The surface the binder covers is a mostly greasy groove with charged and polar residues around its edge. It belongs to zinc finger SWIM domain-containing protein 7-like isoform X1 from *Aphidius gifuensis*, and the binder is a 78-residue minibinder that lays two helices against it. Every structure and every binding call below comes from scoring interfaces built by a model; nothing here is measured.

Target: MNKHNDNPSTSTTIDNIISQEFPDIAKHVLQESAVEFLKQNKFTDSILKKLVDIFGDVFERALKLYETKRVTKIIAFDPVQKGTLKDIYESRWLIEVKGLTGECYTLFPNVNFCSCYSFRYHVLGDQSELTCKHLLAAWLANLDTKKLNINSLTPVQFKNLLHYQVTYIQDESTN

Starting binder: MSEEEEREQRKLVEKIKEILEQMGMAILRFAPPGKREKYRKQIKNAYDFLLGEFGEELTEDMLEELREHYEEIKEEAS

Folding the sequences together gives this model.
Amino acid sequence: MNKHNDNPSTSTTIDNIISQEFPDIAKHVLQESAVEFLKQNKFTDSILKKLVDIFGDVFERALKLYETKRVTKIIAFDPVQKGTLKDIYESRWLIEVKGLTGECYTLFPNVNFCSCYSFRYHVLGDQSELTCKHLLAAWLANLDTKKLNINSLTPVQFKNLLHYQVTYIQDESTN
Amino acid sequence: MSEEEEREQRKLVEKIKEILEQMGMAILRFAPPGKREKYRKQIKNAYDFLLGEFGEELTEDMLEELREHYEEIKEEAS
């Protein structure tokens, strides 16, 4: 499909994790990758090469998290439906990514932000990286739901999870 | 609304403020001044998500409190 982001449903799904501030070439490759995955039910070698060319080693590290199912989508299940089905499913989740050494990172829909070292120093700081491996892994797993763990919580449980979220700065009190 | 529900809503407001404040602090601490604009959008996106997810559960006073706090963070992260 050669659409310049004209499909609202597809665009909304892609935009959940993709930053609007990415260079046009990176946005096009991400969009092409999503379309190709929907057609082929896999990431082809051609697409993987393009993603490595854009994101470098960060993408290869993201693949490892994705392949080993380190991404969990936590969904707030609301037994009383309101709004459209799209509103319910698109807005009532967050993602946790468990790193290979046990650390966990919380990611919000449509937010290109992570508390990890790479994001702080290389995305925010020297800006040598467009994003971190956790955000890319979340993007991969959101496309290939076979690699995505689902955890459904009640609205109360979901709010309680938010209460205990600790931001990255305080967790690194030793410098 | 019960006293327990109001207390839980107050805790939620304070957690939302904490999350947004920590994002703003990260931008201030790590991003150079001339390169912060694109990351301020991420704070707005987080604000929109958190209010969209929890806004109907909060009083009008609590929603205004969050809006004012977001505006302060937005200005500080400039």

In the starting model, the binder's helix 1 sets Phe30 against the target's Arg120, Tyr121 and Leu124, with Ala26 beside Phe113. On helix 2, Phe49 meets Phe108 and Pro109, Phe54 sits among Phe158, Lys159 and Leu162, and Glu53 and Glu57 form salt bridges with Arg92 and Lys159. Each variant is compared with the parent, the best design so far.

### Variant 1: Ala26 to Gly, Lys38 to Phe, Phe49 to Tyr

This triple mutant was evaluated for its effect on binding to the target, and the predicted call is unfavorable, so the parent stays. Gly26 loses Ala26's contact with Phe113. Phe38 gives up Lys38's H-bond to Gln127 but touches Gln20, Glu21 and Asn112. Tyr49 keeps Phe108 and Pro109 and adds an H-bond to the backbone of Trp93. The pose also shifts, and Lys15 lets go of His163. Glycine's missing side chain may contribute, but the three effects can't be separated.

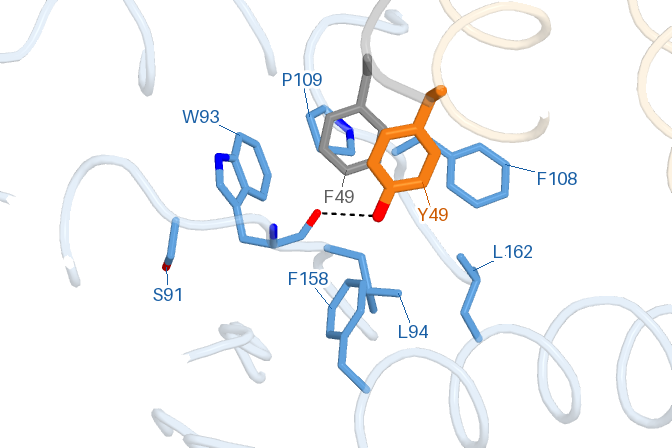
Phe49 to Tyr, old side chain gray and new one orange, near the target's Phe108, Pro109 and Leu162 in blue. Here and below, any dashes link polar atoms that lie close in one sampled model; the description keeps to bonds found in a majority of the models.

### Variant 2: Ile19 to Thr, Lys38 to Asp

The model suggests that this pair leaves affinity for the target far lower than before; the parent is unchanged. On helix 1, Ile19 touches Phe108 and Leu162, while Thr19 keeps only Phe108. On helix 2, Lys38 sits by the target's Glu21 and H-bonds to Gln127. Asp38 loses that bond and puts a negative charge next to Glu21, so repulsion is a likely part of the loss.

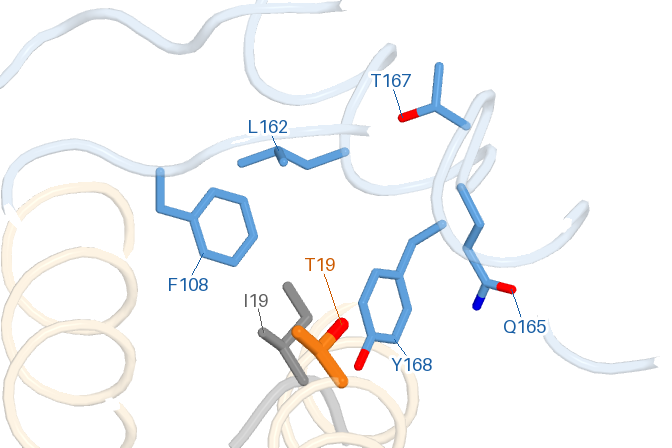
Ile19 to Thr, near the target's Phe108, Leu162 and Tyr168.

### Variant 3: Phe30 to Gly, Phe49 to Tyr

Our model estimates that these two mutations together greatly diminish binding, and the parent stays. Phe30, near the end of helix 1, covers Arg120, Tyr121 and Leu124; Gly30 has no steady contact with the target. Tyr49 still sits on Phe108 and Pro109. The pose shifts, and Tyr39 loses its H-bond to the backbone of Val123. The likeliest reason is the bare patch left where the Phe30 ring was.

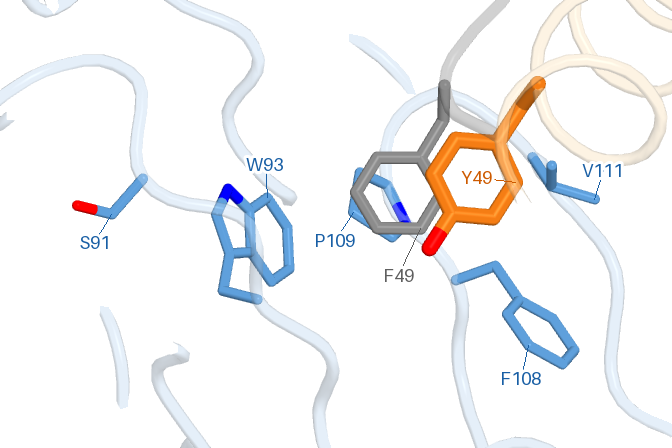
Phe49 to Tyr, near the target's Trp93, Phe108 and Pro109.

### Variant 4: Glu18 to Asp, Phe30 to His

Variant Glu18 to Asp plus Phe30 to His on the binder; predicted affinity is about matched to the parent, which is kept. Glu18 makes only a marginal contact with Gln170, and Asp18 makes none that lasts. His30 holds on to Arg120 and Tyr121 but loses Leu124. Histidine is smaller and more polar than phenylalanine but still aromatic, which may be why the swap is tolerated.

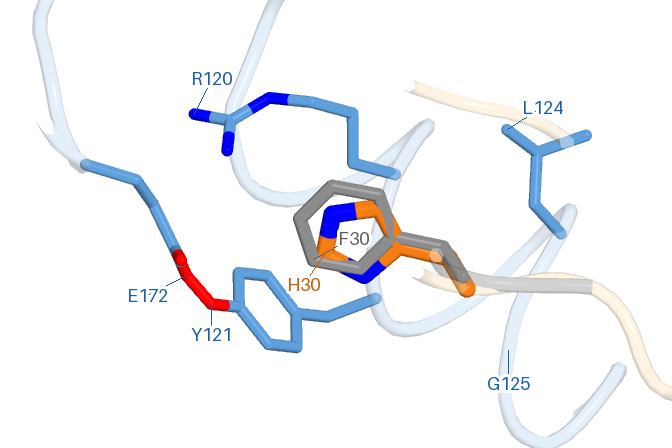
Phe30 to His, near the target's Arg120, Tyr121 and Leu124.

### Variant 5: Leu12 to Phe, Glu53 to Arg

If Leu12 to Phe and Glu53 to Arg were made together, binding of this binder to the target would probably be almost untouched. The parent stays. Phe12 keeps Leu12's contact with Lys159 and adds Leu162. Arg53 loses the salt bridge with the target's Arg92 and the contact with Phe158, and it now sets one positive charge near another. The gain at position 12 may offset the loss at 53, though the contacts don't settle it.

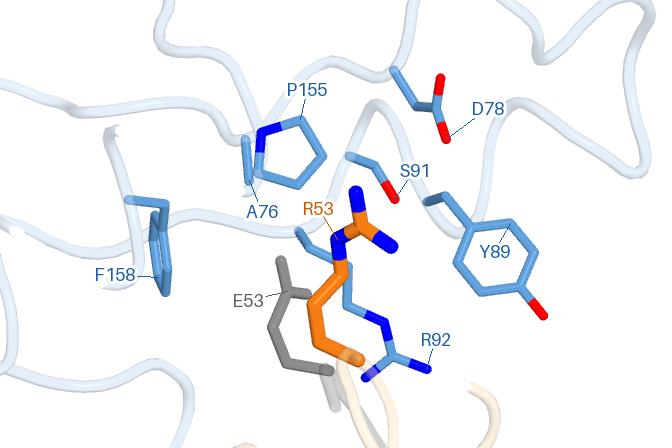
Glu53 to Arg, near the target's Arg92, Ser91 and Phe158.

### Variant 6: Ala26 to Phe, Ala46 to Trp

Ala26 to Phe with Ala46 to Trp: a much worse binder, by prediction, and the parent stays. Ala26 is a small residue against Phe113, and Ala46, on helix 2, only grazes Phe108 and Val111. With both enlarged to big aromatics, the model no longer places the binder reliably, so there are no new contacts to interpret. Too much bulk in a close-fitting interface is a reasonable guess.

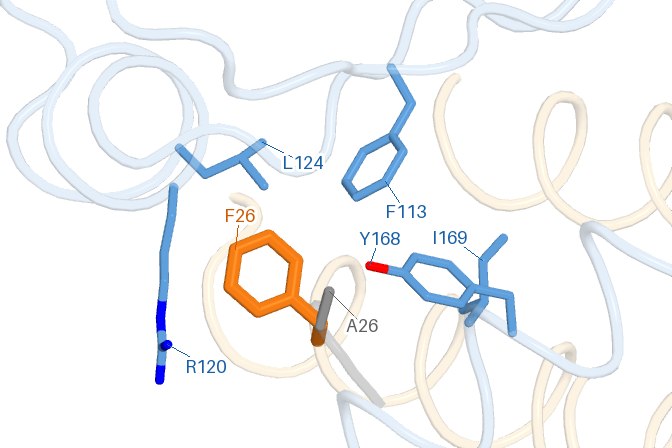
Ala26 to Phe, near the target's Phe113, Arg120 and Tyr168.

### Variant 7: Leu12 to Glu, Phe30 to Ile

This pair was evaluated for its effect on binding to the target, and the predicted call is strongly unfavorable. The parent stays. Glu12 loses Leu12's contact with Lys159 and only brushes His163. Ile30 still reaches Arg120, Tyr121 and Leu124, yet Tyr39 loses both its H-bond to the backbone of Val123 and its packing there. Losing a greasy side chain at 12 may matter, but the contacts alone don't account for so large a drop.

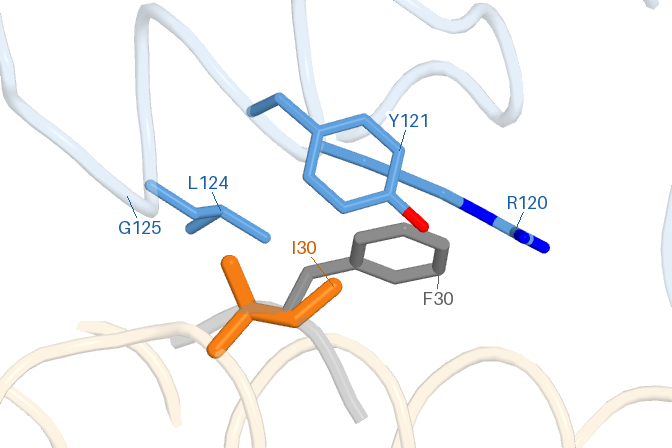
Phe30 to Ile, near the target's Arg120, Tyr121 and Leu124.

### Variant 8: Ala26 to Ile, Lys41 to Asn, Glu56 to Asp

The model suggests that this triple mutant leaves affinity for the target higher than before, so it becomes the new parent. Ala26 touches only Phe113; Ile26 reaches Phe113, Arg120, Tyr168 and Ile169, and neighboring Ile27 also gains Phe113. Asn41 and Asp56 have no steady contact with the target. The extra greasy surface at 26 is the likeliest source of the gain, though no variant tests it alone.

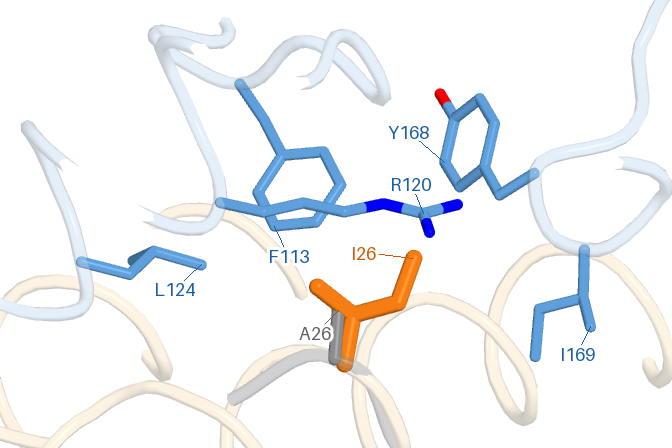
Ala26 to Ile, near the target's Phe113, Arg120, Tyr168 and Ile169.

### Variant 9: Ala46 to Leu, Phe54 to Leu

Our model estimates that this pair boosts binding, and it is carried forward as the parent. Leu46 now rests firmly on Phe108, which Ala46 only grazed. Leu54 keeps Lys159 and Leu162 but gives up Phe158. Elsewhere, Glu8 gains an H-bond to Tyr164 and Glu18 one to Thr167, while Ile19 leaves Phe108 and Leu162. Better greasy cover from Leu46 may help, but the two mutations aren't separated.

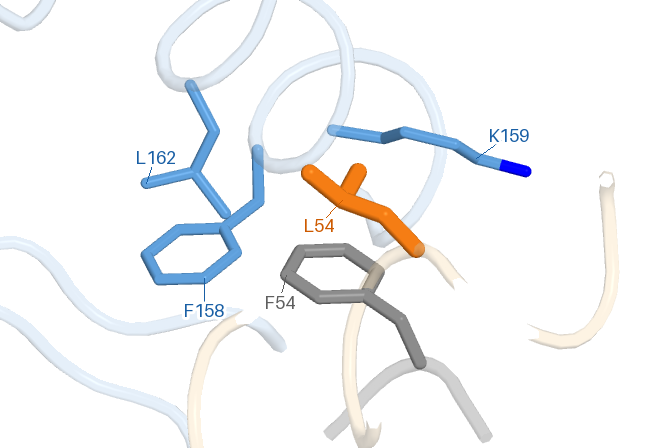
Phe54 to Leu, near the target's Phe158, Lys159 and Leu162.

### Variant 10: Pro32 to Val, Gln42 to Met, Phe49 to Ile

Variant Pro32 to Val, Gln42 to Met and Phe49 to Ile on the binder; predicted affinity is decreased relative to the parent, which stays. Val32, in the loop, gains a backbone-to-backbone H-bond with Leu124. Met42 loses the H-bond to the backbone of Asn112 and touches Phe119 instead. Phe49 spans Phe108, Pro109, Phe158 and Leu162, but Ile49 keeps only Pro109. The smaller side chain at 49 is a likely contributor.

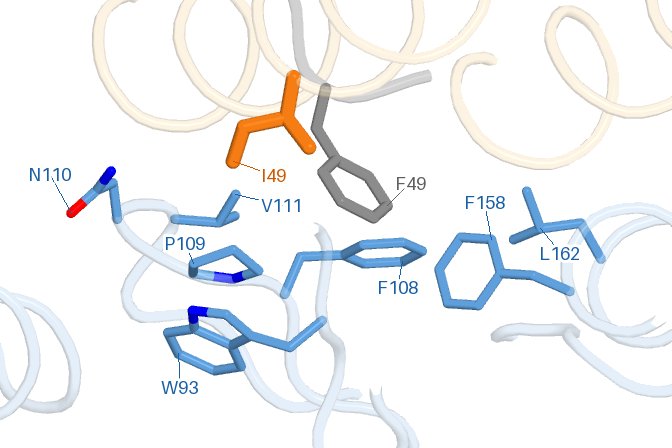
Phe49 to Ile, near the target's Phe108, Pro109, Phe158 and Leu162.

### Variant 11: Ile19 to Asn, Asn45 to Leu

If these two mutations were made, binding would probably be badly compromised, so the parent stays. Asn19 keeps Ile19's contact with Tyr168. Asn45, on helix 2, H-bonds to the backbone of Asn110; Leu45 barely meets Asn110 and Val111. Lys15, Glu18 and Gln22 lose H-bonds too. Leucine's side chain can't form H-bonds, which probably explains part of the loss.

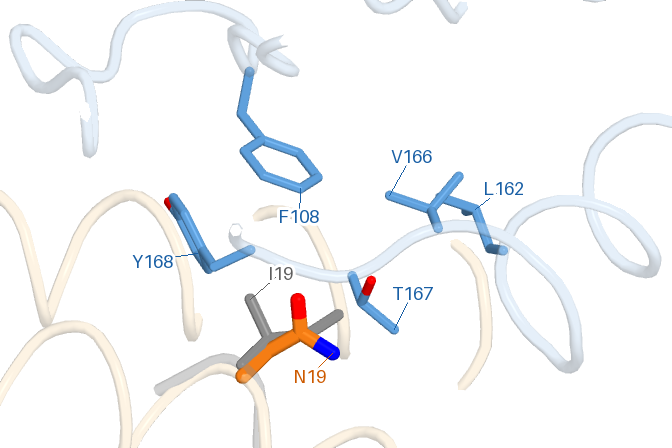
Ile19 to Asn, near the target's Val166, Thr167 and Tyr168.

### Variant 12: Phe30 to Trp, Pro32 to Leu, Phe49 to Ile

Phe30 to Trp, Pro32 to Leu and Phe49 to Ile: a far worse binder, the model predicts, and the parent stays. Trp30 leaves Arg120 and Tyr121 for Glu21, Val123, Leu124 and Gln127, with an H-bond to the backbone of Val123. Leu32 has no steady contact, and Ile49 loses Phe158 and Leu162. The pose shifts. Trp30's larger ring may not fit where Phe30 sits, but its share of the loss is unknown.

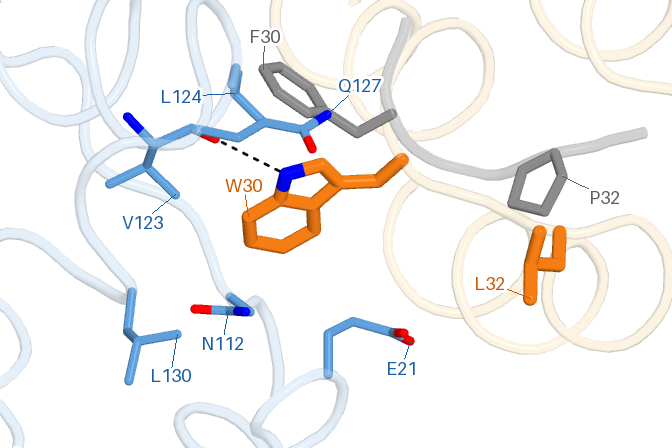
Phe30 to Trp and Pro32 to Leu, with the old binder laid onto the new pose, near the target's Glu21, Val123, Leu124 and Gln127.

### Variant 13: Glu53 to Thr, Leu54 to Glu

This pair was evaluated for its effect on binding to the target, and the predicted call is unfavorable. The parent stays. Thr53 still touches Arg92, Phe158 and Leu162 but has no charge for the salt bridge with Arg92. Glu54 stays by Lys159 and loses Leu162. A charged side chain is a poor stand-in for leucine beside a greasy residue, which may be part of the cost.

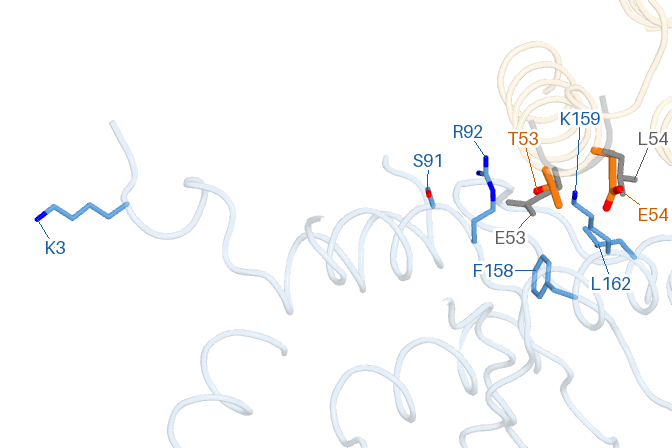
Glu53 to Thr and Leu54 to Glu, near the target's Arg92, Phe158, Lys159 and Leu162.

### Variant 14: Ile26 to Val, Glu53 to Tyr

The model suggests that this pair leaves affinity for the target far lower than before, and the parent stays. Val26 keeps Phe113 and Arg120 but loses Ser115 and Ile169. Tyr53 touches Arg92, Phe158 and Leu162 without the salt bridge. H-bonds from Glu8, Lys15 and Glu18 vanish as well. Valine's shorter reach may contribute, though the change looks modest beside the size of the drop.

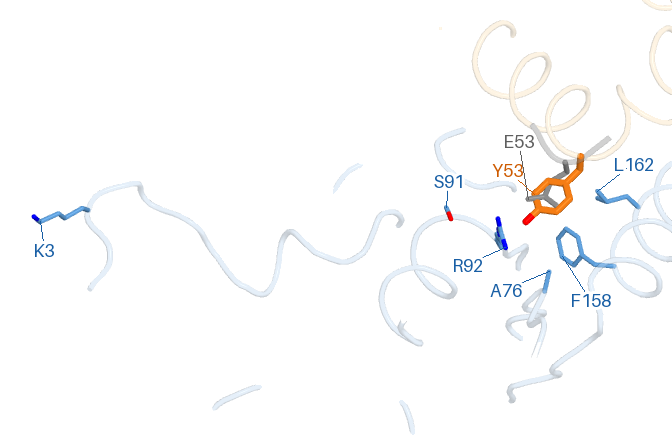
Glu53 to Tyr, near the target's Arg92, Phe158 and Leu162.

### Variant 15: Glu8 to Tyr, Glu53 to Val

Our model estimates that this pair does not noticeably change binding, and the parent is kept. Tyr8 trades Glu8's H-bond to Tyr164 for contact with His163. Val53 loses the salt bridge but still covers Arg92, Phe158 and Leu162, and the backbone of Gly52 gains an H-bond to Arg92. The retained greasy contact at 53 may make up for the lost charge pair.

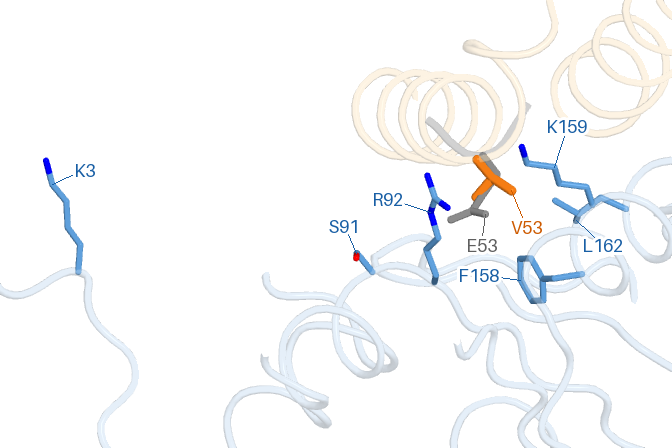
Glu53 to Val, near the target's Arg92, Phe158 and Leu162.

### Variant 16: Phe49 to Arg, Glu53 to Tyr, Glu57 to Lys

Variant Phe49 to Arg, Glu53 to Tyr and Glu57 to Lys on the binder; predicted affinity is far decreased relative to the parent, which stays. In the parent, Phe49 fills a greasy patch, Glu53 pairs with Arg92 and Glu57 pairs with Lys159. The model finds no reliable placement for the mutant, so its contacts can't be read. Swapping two negative charges and a greasy ring for two positive charges and a tyrosine, on a surface that presents Arg92 and Lys159, is a plausible cause.

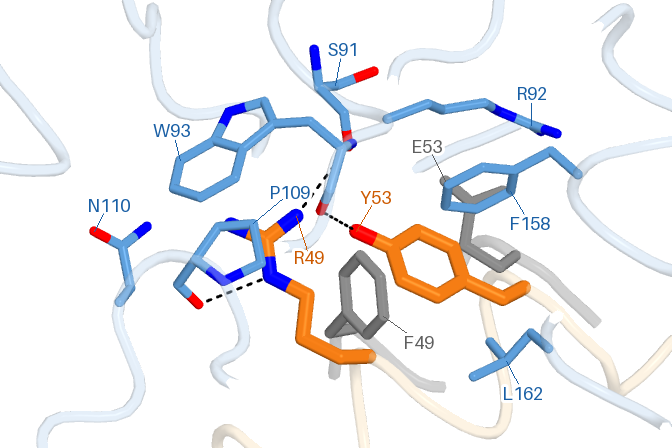
Glu53 to Tyr and Phe49 to Arg, near the target's Arg92, Pro109, Phe158 and Leu162.

### Where the design ends up

The best design is the parent from variant 9, which carries Ile26, Asn41, Leu46, Leu54 and Asp56. It is predicted to bind far better than the starting binder.

Final binder: MSEEEEREQRKLVEKIKEILEQMGMIILRFAPPGKREKYRNQIKNLYDFLLGELGDELTEDMLEELREHYEEIKEEAS

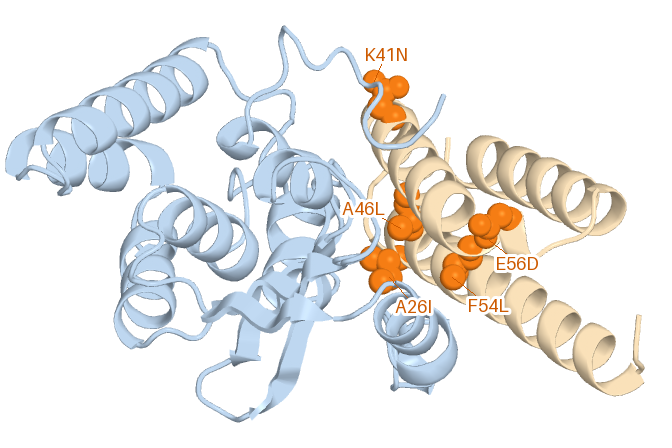
The whole final complex, target pale blue and binder pale orange, with the side chains that differ from the start as orange spheres.

### What this target wants from a binder

The predictions favor a greasy core with polar contacts around it. At position 26, a mid-sized greasy residue looks best: isoleucine arrives with a gain, while glycine, phenylalanine and valine all appear in losing combinations. Leucines at 46 and 54 arrive together with a gain, so their credit is shared. Phenylalanine at 49 is worth keeping, since tyrosine, isoleucine and arginine each appear only in variants that lose, always with other mutations.

Position 30 favors an aromatic of modest size facing Arg120 and Tyr121. Phenylalanine serves, histidine is tolerated, and glycine, isoleucine and tryptophan all sit in heavy losses. Position 12 accepts leucine or phenylalanine, while glutamate there comes with a large drop.

Around the edge, Gln42 and Asn45 reach the target's backbone through side-chain H-bonds, and the variants that replace them with greasy residues lose. Lysine at 38 suits the nearby Glu21 better than aspartate seems to. Glu57 pairs sensibly with Lys159, though its only test is bundled with other changes. Glu53 looks more flexible: its salt bridge goes missing in two variants that hold level, so that bond alone doesn't appear decisive.

What to avoid, then, is oversized aromatics at 26 and 46, empty space at 30, and charge that matches the target's own. Most mutations were tried in company, so these are leads to test one at a time.